# Designing a minibinder for an Aureimonas immunity protein

The target is immunity protein 70 of a polymorphic toxin system from Aureimonas, or possibly one domain of it.

Target sequence: MIDGRMSLDGTSVEDRIEGSVYRARDEFETLDAIVTNGIRSWQFQGDDLIEFVRRCIYAMVDAGAKPFDGDIGGVAPNFYPTDRWGTTREDIADSLIAEWQRQGGGELPFWSYAFAFVEDYYPDGWPEPRR

Starting binder sequence: MTEKEEEEYRELKEKYRELKSEYRELVDNNDEKVDLEELKELLKKLKELMDAYKKSPNFNELFDEIDILMKKVKKAIFLNQ

Co-folded model of the target and the binder:
Amino acid sequence: MIDGRMSLDGTSVEDRIEGSVYRARDEFETLDAIVTNGIRSWQFQGDDLIEFVRRCIYAMVDAGAKPFDGDIGGVAPNFYPTDRWGTTREDIADSLIAEWQRQGGGELPFWSYAFAFVEDYYPDGWPEPRR
Amino acid sequence: MTEKEEEEYRELKEKYRELKSEYRELVDNNDEKVDLEELKELLKKLKELMDAYKKSPNFNELFDEIDILMKKVKKAIFLNQ
């Protein structure tokens, strides 16, 4: 249980979880940033780290963000929304956490596993309307 | 700097060079969007943060701030294509 945990900088875990939604909205969020924050700023490990990561994914998906794939942060259409890890918050979280755990469950490569809002990148929809 | 910090700085520097290259390409393609001025300022801020990180690797705070700013730059580049 991570509720009420404070970072070394005095930020609550609840604020960072909500912050994932803002980062996904204002730029894009990545799982590597979430994991790195959990490990370095909150000293989470084991089940606490997994719970933190899951709650960040849930918050982002509940707000309407989706996983993106391709060239992370790249040009259209090379950075795009995907159903590769599922479509419900539970499927997405379970799939990504399993994949992360198979890599050792520690810090991830820079800009691994992006989340963003489709309408911010593709205001006319994805796949883009015919022209 | 520790070996880990040097590796992280090297990764950040590589990414920064990529962003600058993408920005120059955007400018060369004659993009006149309002975000181009904001993008230039974001890149300037990013360079300042990277210089601060190199001198004093307080990396929890600076690394996170640099990462956020790099993502803002990438999104701005995407939106101006």

All structures and binding effects described here are computed predictions, not measurements.

## The third helix and the loop before it

Binder Lys72, in the third helix, packs against target Glu27 and forms a salt bridge with it. What does Lys72Ser do?

Result: Affinity is expected to stay about the same, so the starting design remains the current lead. Serine hydrogen-bonds to Glu27 instead, suggesting that this salt bridge is dispensable.

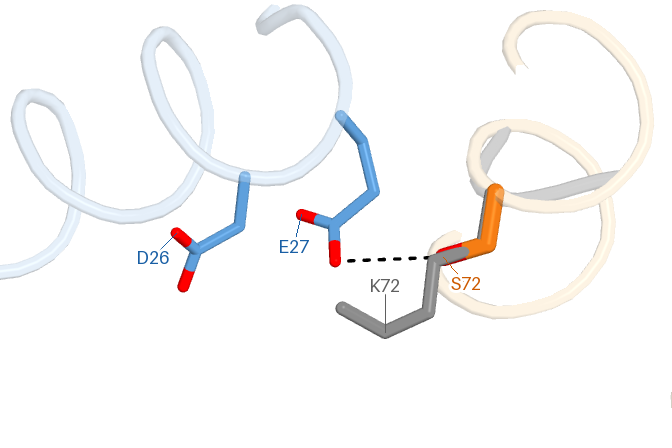
Lys72Ser near target Asp26 and Glu27, with the old side chain gray, the new one orange and target residues blue. Each close-up shows one of several predicted models, with close polar atoms joined by dashes; some don't hold up in repeat predictions, and the text doesn't count them.

Binder loop residues Pro57 and Asn58 have no lasting contact with the target. What happens with Pro57Gly and Asn58Val together?

Result: The pair is expected to enhance affinity and is carried forward in the current lead. Neither new residue contacts the target, but the binder repositions: its Lys47, Phe59 and Phe63 gain packing against target Phe110, Thr36 and Ala33, respectively, while two first-helix salt bridges disappear. An altered loop may allow a better fit, though neither replacement can be credited alone.

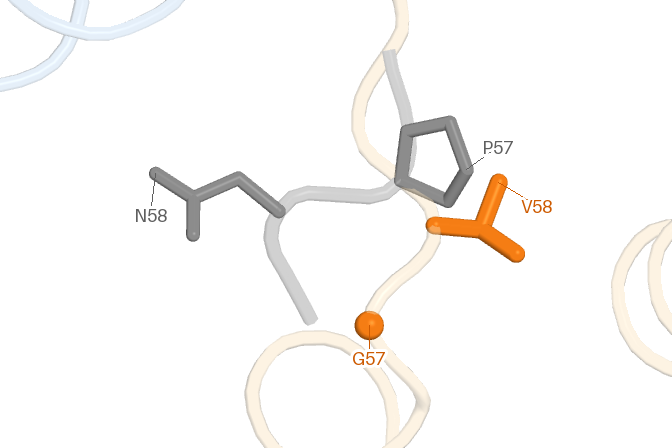
Pro57Gly and Asn58Val, with the old binder overlaid on the new pose.

In the third helix, binder Phe63 rests on target Ala33 and Thr36, while binder Ile68 grazes target Arg23 and Glu27. How do Phe63Asn and Ile68Glu fare together?

Result: This step is expected to reduce affinity sharply. Asn63 hardly reaches Thr36, and Glu68 packs against Arg23 but sits near the negative Glu27. Lost packing, repulsion or both could be responsible.

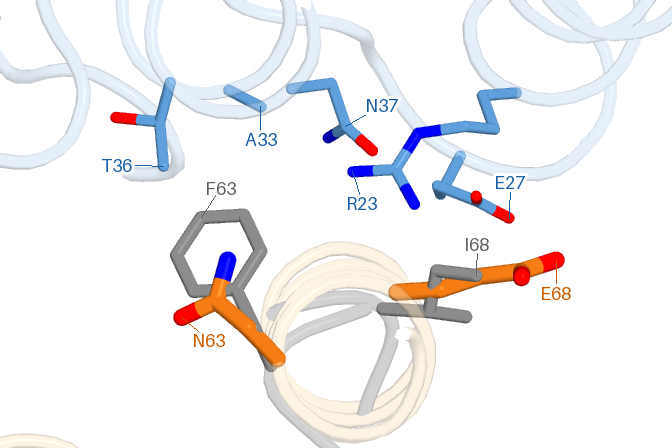
Phe63Asn and Ile68Glu with target Arg23, Glu27, Ala33, Thr36 and Asn37.

Binder Asp64, on the same helix, forms a salt bridge with target Arg23 and a hydrogen bond with target Asn37. What is the effect of Asp64Gln?

Result: Glutamine is expected to reduce affinity greatly. It touches both partners and hydrogen-bonds to Arg23, but loses the salt bridge and the bond to Asn37. The short, charged aspartate probably serves both partners better.

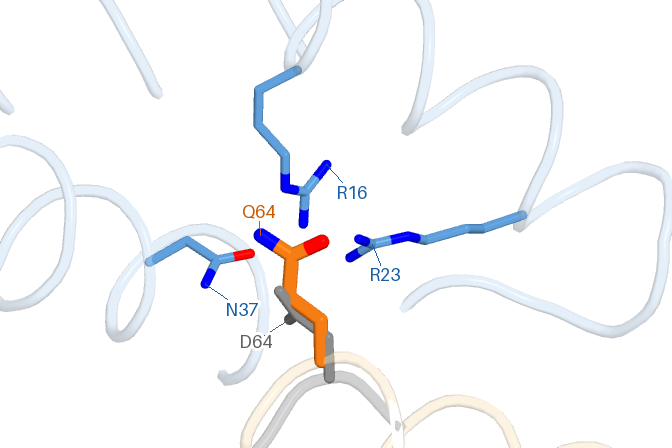
Asp64Gln with target Arg16, Arg23 and Asn37.

## Contacts around target Phe110, Trp111 and Glu27

Binder Lys47, in the second helix, packs against target Phe110 and hydrogen-bonds to the target's Gly73 backbone. Binder Lys71, in the third, lies against target Glu27, Phe28, Thr30 and Trp111, with a salt bridge to Glu29 and a hydrogen bond to Thr30. What follows from Lys47Trp with Lys71Leu?

Result: Together they are expected to reduce affinity severely. The model cannot place the binder reliably, so new contacts are unknown and the two effects cannot be separated.

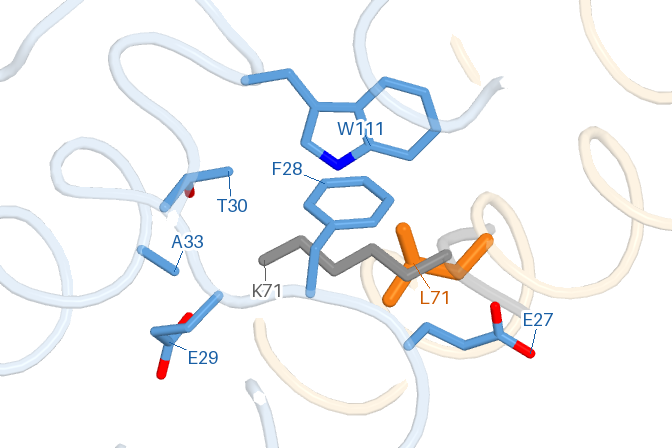
Lys71Leu with target Glu27, Phe28, Glu29, Thr30, Ala33 and Trp111.

Binder Asp67, in the third helix, hydrogen-bonds to target Trp111 near the acidic Glu29 and Asp32, while binder Phe63 covers target Ala33 and Thr36. What about Phe63Arg with Asp67Glu?

Result: A large reduction in affinity is expected. Glu67 keeps the hydrogen bond and reaches target Phe110, but Arg63 gives up the ring's packing and approaches the positive target Arg40. That makes position 63 the likelier, though unproven, cause.

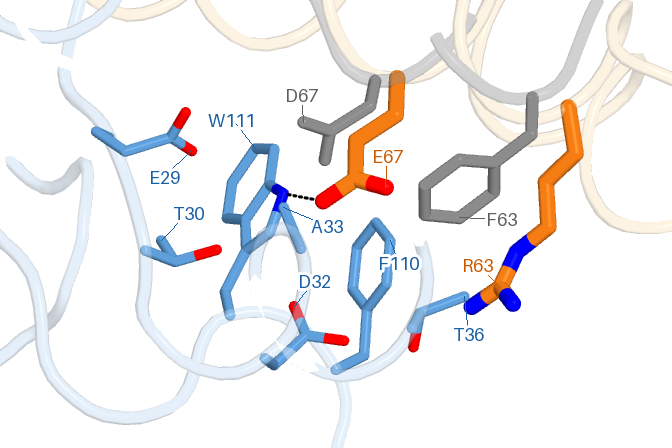
Phe63Arg and Asp67Glu with target Asp32, Ala33, Thr36, Phe110 and Trp111.

Binder Ile68 only brushes target Arg23 and Glu27. How does Ile68Phe compare?

Result: The replacement is expected to reduce affinity substantially. The ring packs against Arg23, and the contacts offer no clear explanation for the loss.

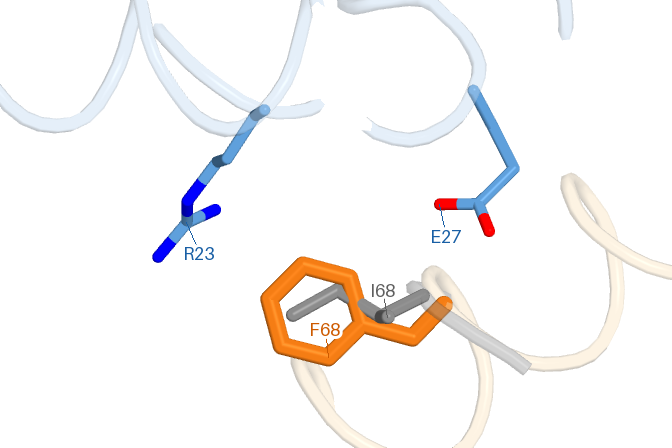
Ile68Phe with target Arg23 and Glu27.

Binder Met70, in the third helix, lies against target Phe110 and Trp111. What does Met70Ile change?

Result: Little change in affinity is expected, and the current lead stays. Isoleucine touches both rings while neighboring contacts rearrange, so another hydrophobic side chain apparently serves here.

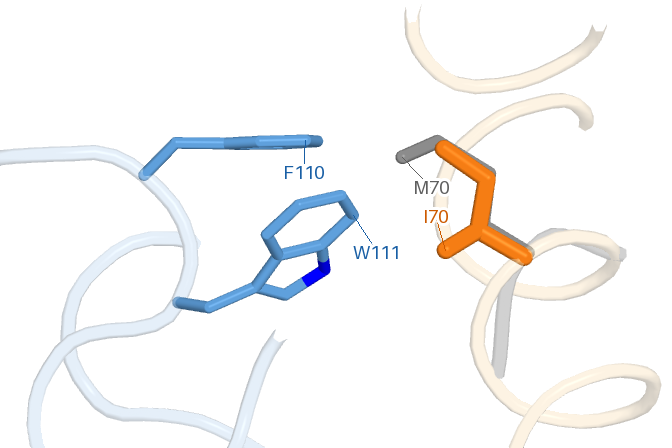
Met70Ile with target Phe110 and Trp111.

## The target surface near Arg23 and Arg40

Binder loop residue Phe59 packs against target Thr36 and Arg40, and binder Asp64 links target Arg23 and Asn37. What comes of Phe59Gln with Asp64Tyr?

Result: This combination is expected to reduce affinity heavily. The binder moves, Gln59 hydrogen-bonds to target Gln43, and Tyr64 packs against target Arg16 and Arg23. New backbone hydrogen bonds apparently cannot make up for the lost packing and salt bridge.

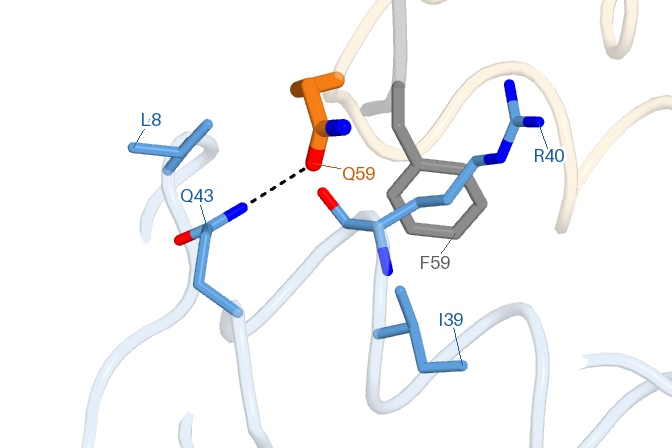
Phe59Gln with target Leu8, Ile39, Arg40 and Gln43, the old binder overlaid on the new pose.

## The second and third helices against the target's loops

Binder Lys47 contacts target Phe110 and the Gly73 backbone. What happens when Lys47Asp reverses its charge?

Result: Affinity is expected to hold roughly steady, and aspartate is not kept. It scarcely reaches Phe110, but binder Met50 now packs there, perhaps compensating. A positive charge seems unnecessary at this position.

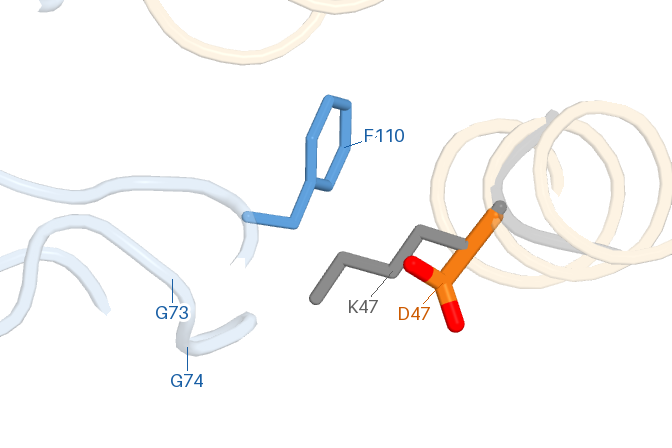
Lys47Asp with target Gly73, Gly74 and Phe110.

Binder Lys71 and Lys72 form salt bridges with target Glu29 and Glu27, respectively. How does the design respond to Lys71Met with Lys72Asn?

Result: The step is expected to reduce affinity markedly. In a shifted pose, Met71 packs against target Phe28 and Trp111 without polar bonds, and Asn72 has no stable partner. Since serine is tolerated at 72, position 71 is the stronger suspect.

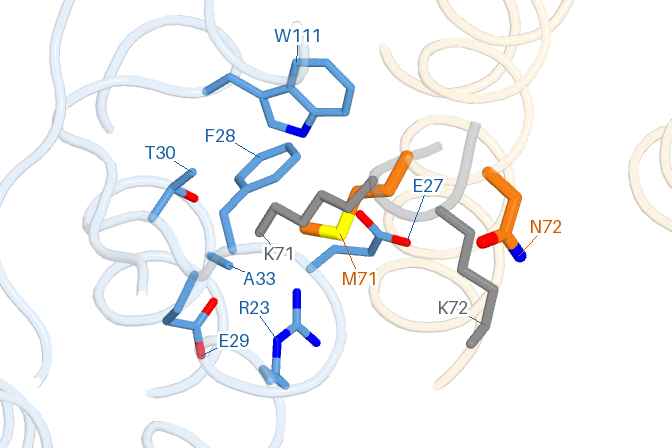
Lys71Met and Lys72Asn with target Glu27, Phe28, Glu29, Thr30 and Trp111.

Binder Phe78, late in the third helix, nestles against target Phe79, Tyr121 and Tyr122, while binder Asp64 bonds to target Arg23 and Asn37. What do Asp64Trp and Phe78Arg do together?

Result: They are expected to reduce affinity. As the binder shifts, Trp64 packs against target Arg16, Arg23 and Asn37, and Arg78 gains a salt bridge to target Glu27 and a hydrogen bond to the Gly73 backbone. Losing the Arg23 salt bridge and some aromatic packing may outweigh these gains.

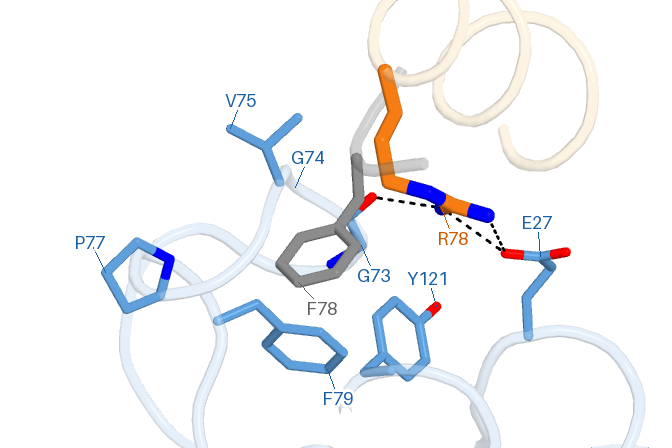
Phe78Arg with target Glu27, Gly73, Val75, Phe79 and Tyr121.

Binder Lys47 reaches target Gly73 and Phe110. What does the uncharged replacement Lys47Asn bring?

Result: No real change in affinity is expected, so lysine stays. Asparagine only skims both residues, and binder Met50 again meets Phe110. Like aspartate, it may be too short to contribute much.

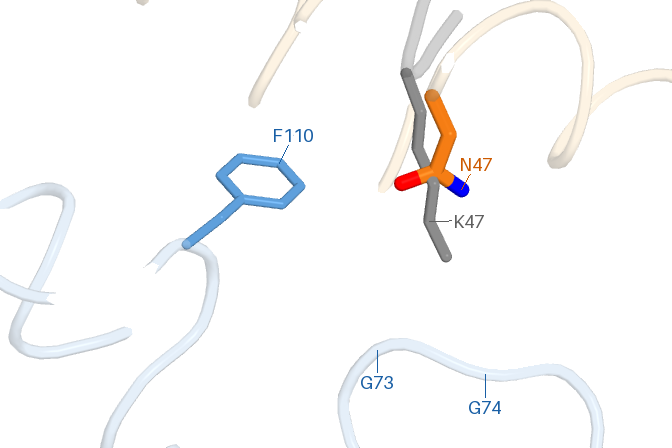
Lys47Asn with target Gly73, Gly74 and Phe110.

Binder Lys40, in the second helix, touches target Val75, and binder Met70 touches target Phe110 and Trp111. How do Lys40Met and Met70Leu perform?

Result: The pair is expected to leave affinity essentially unchanged and is not carried forward. Both new side chains keep the old packing, which suggests that nonpolar contact suffices at these sites.

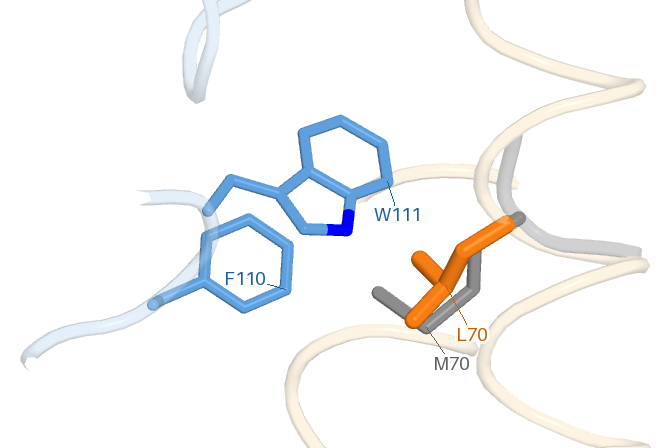
Met70Leu with target Phe110 and Trp111.

Binder Lys71 packs along the target's Glu27 to Thr30 loop, bonding to Glu29 and Thr30. What does Lys71Tyr do on its own?

Result: Tyrosine is expected to reduce affinity drastically, and no dependable binding arrangement emerges. A bulky, neutral ring probably cannot stand in for a slender chain with a positive tip.

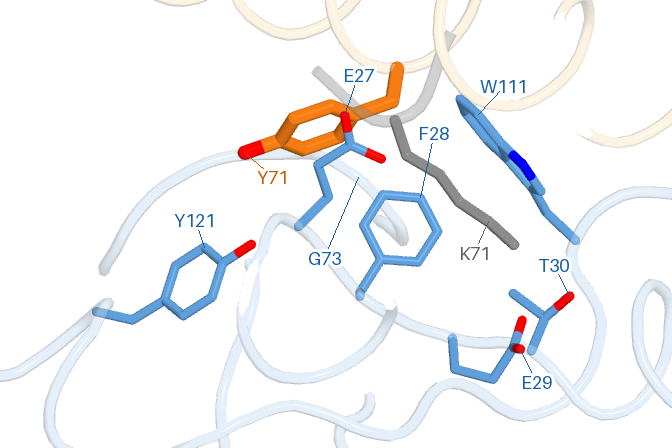
Lys71Tyr with target Glu27, Phe28, Glu29, Thr30 and Trp111.

Binder Lys47 lies against target Phe110 and bonds to the Gly73 backbone. What is the outcome of Lys47Glu?

Result: Glutamate is expected to enhance affinity and joins the current lead. It packs against target Phe110 and Trp111 and hydrogen-bonds to Trp111, which loses its bond to binder Asp67. Binder Leu43, Met50 and Asp51 also gain contacts with these rings. One carbon longer than aspartate, glutamate probably has the reach to accept a hydrogen bond from the tryptophan ring, which lysine cannot do.

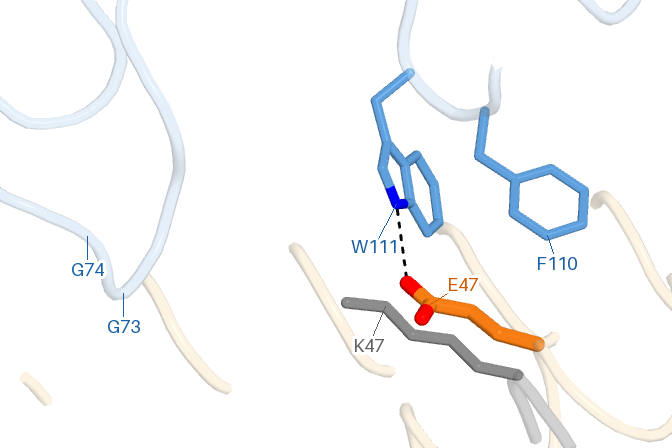
Lys47Glu with target Gly73, Gly74, Phe110 and Trp111.

In the current lead, binder Lys71 still packs against target Glu27 and Phe28 and bonds to Glu29 and Thr30. What does Lys71Asp do?

Result: This charge reversal is expected to reduce affinity. Aspartate retains packing against Glu27 and Phe28 but loses both polar bonds and sits near the negative Glu29, consistent with a preference for lysine's positive tip.

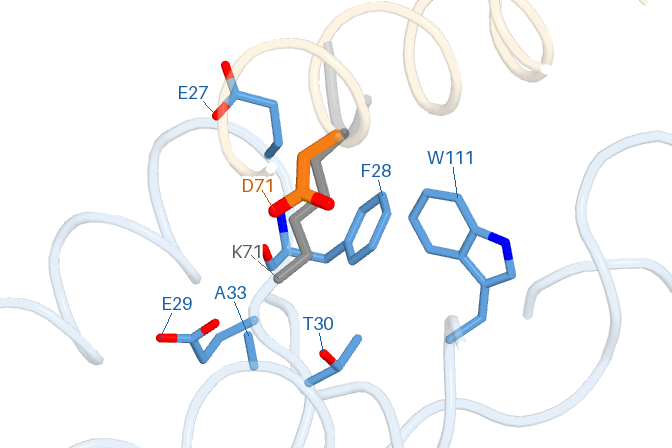
Lys71Asp with target Glu27, Phe28, Glu29 and Thr30.

## What this target wants from a binder

The best design carries Lys47Glu, Pro57Gly and Asn58Val and is expected to enhance affinity greatly over the start, with a confidently predicted interface.

Final binder sequence: MTEKEEEEYRELKEKYRELKSEYRELVDNNDEKVDLEELKELLKKLEELMDAYKKSGVFNELFDEIDILMKKVKKAIFLNQ

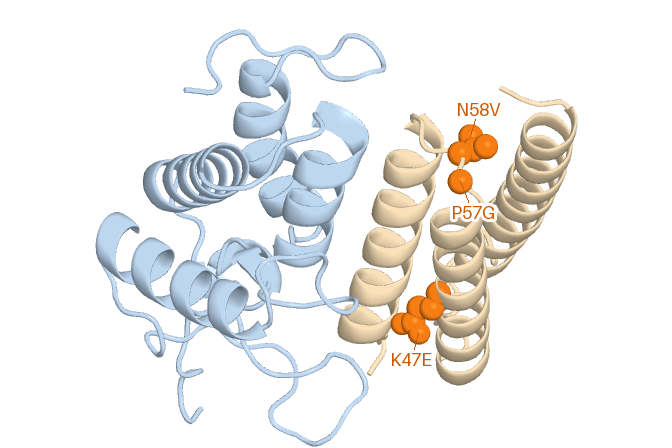
The final complex, target pale blue and binder pale orange, with side chains that differ from the start as orange spheres.

The predictions favor two charged anchors on the binder: Asp64 for target Arg23 and Asn37, and Lys71 for target Glu29 and Thr30. At target Phe110 and Trp111, they favor glutamate at binder position 47 and a hydrophobic residue at 70, where methionine, isoleucine and leucine fare similarly. Binder Gly57 and Val58 are favored as a pair, while position 72 tolerates serine.

Binder Phe59 and Phe63 cover the target helix around Thr36, and binder Phe78 meets target Phe79, Tyr121 and Tyr122. The predictions favor keeping these rings, although each is replaced only alongside another change. They argue against removing either anchor's charge, putting phenylalanine at binder position 68, or trading these aromatic contacts for polar ones.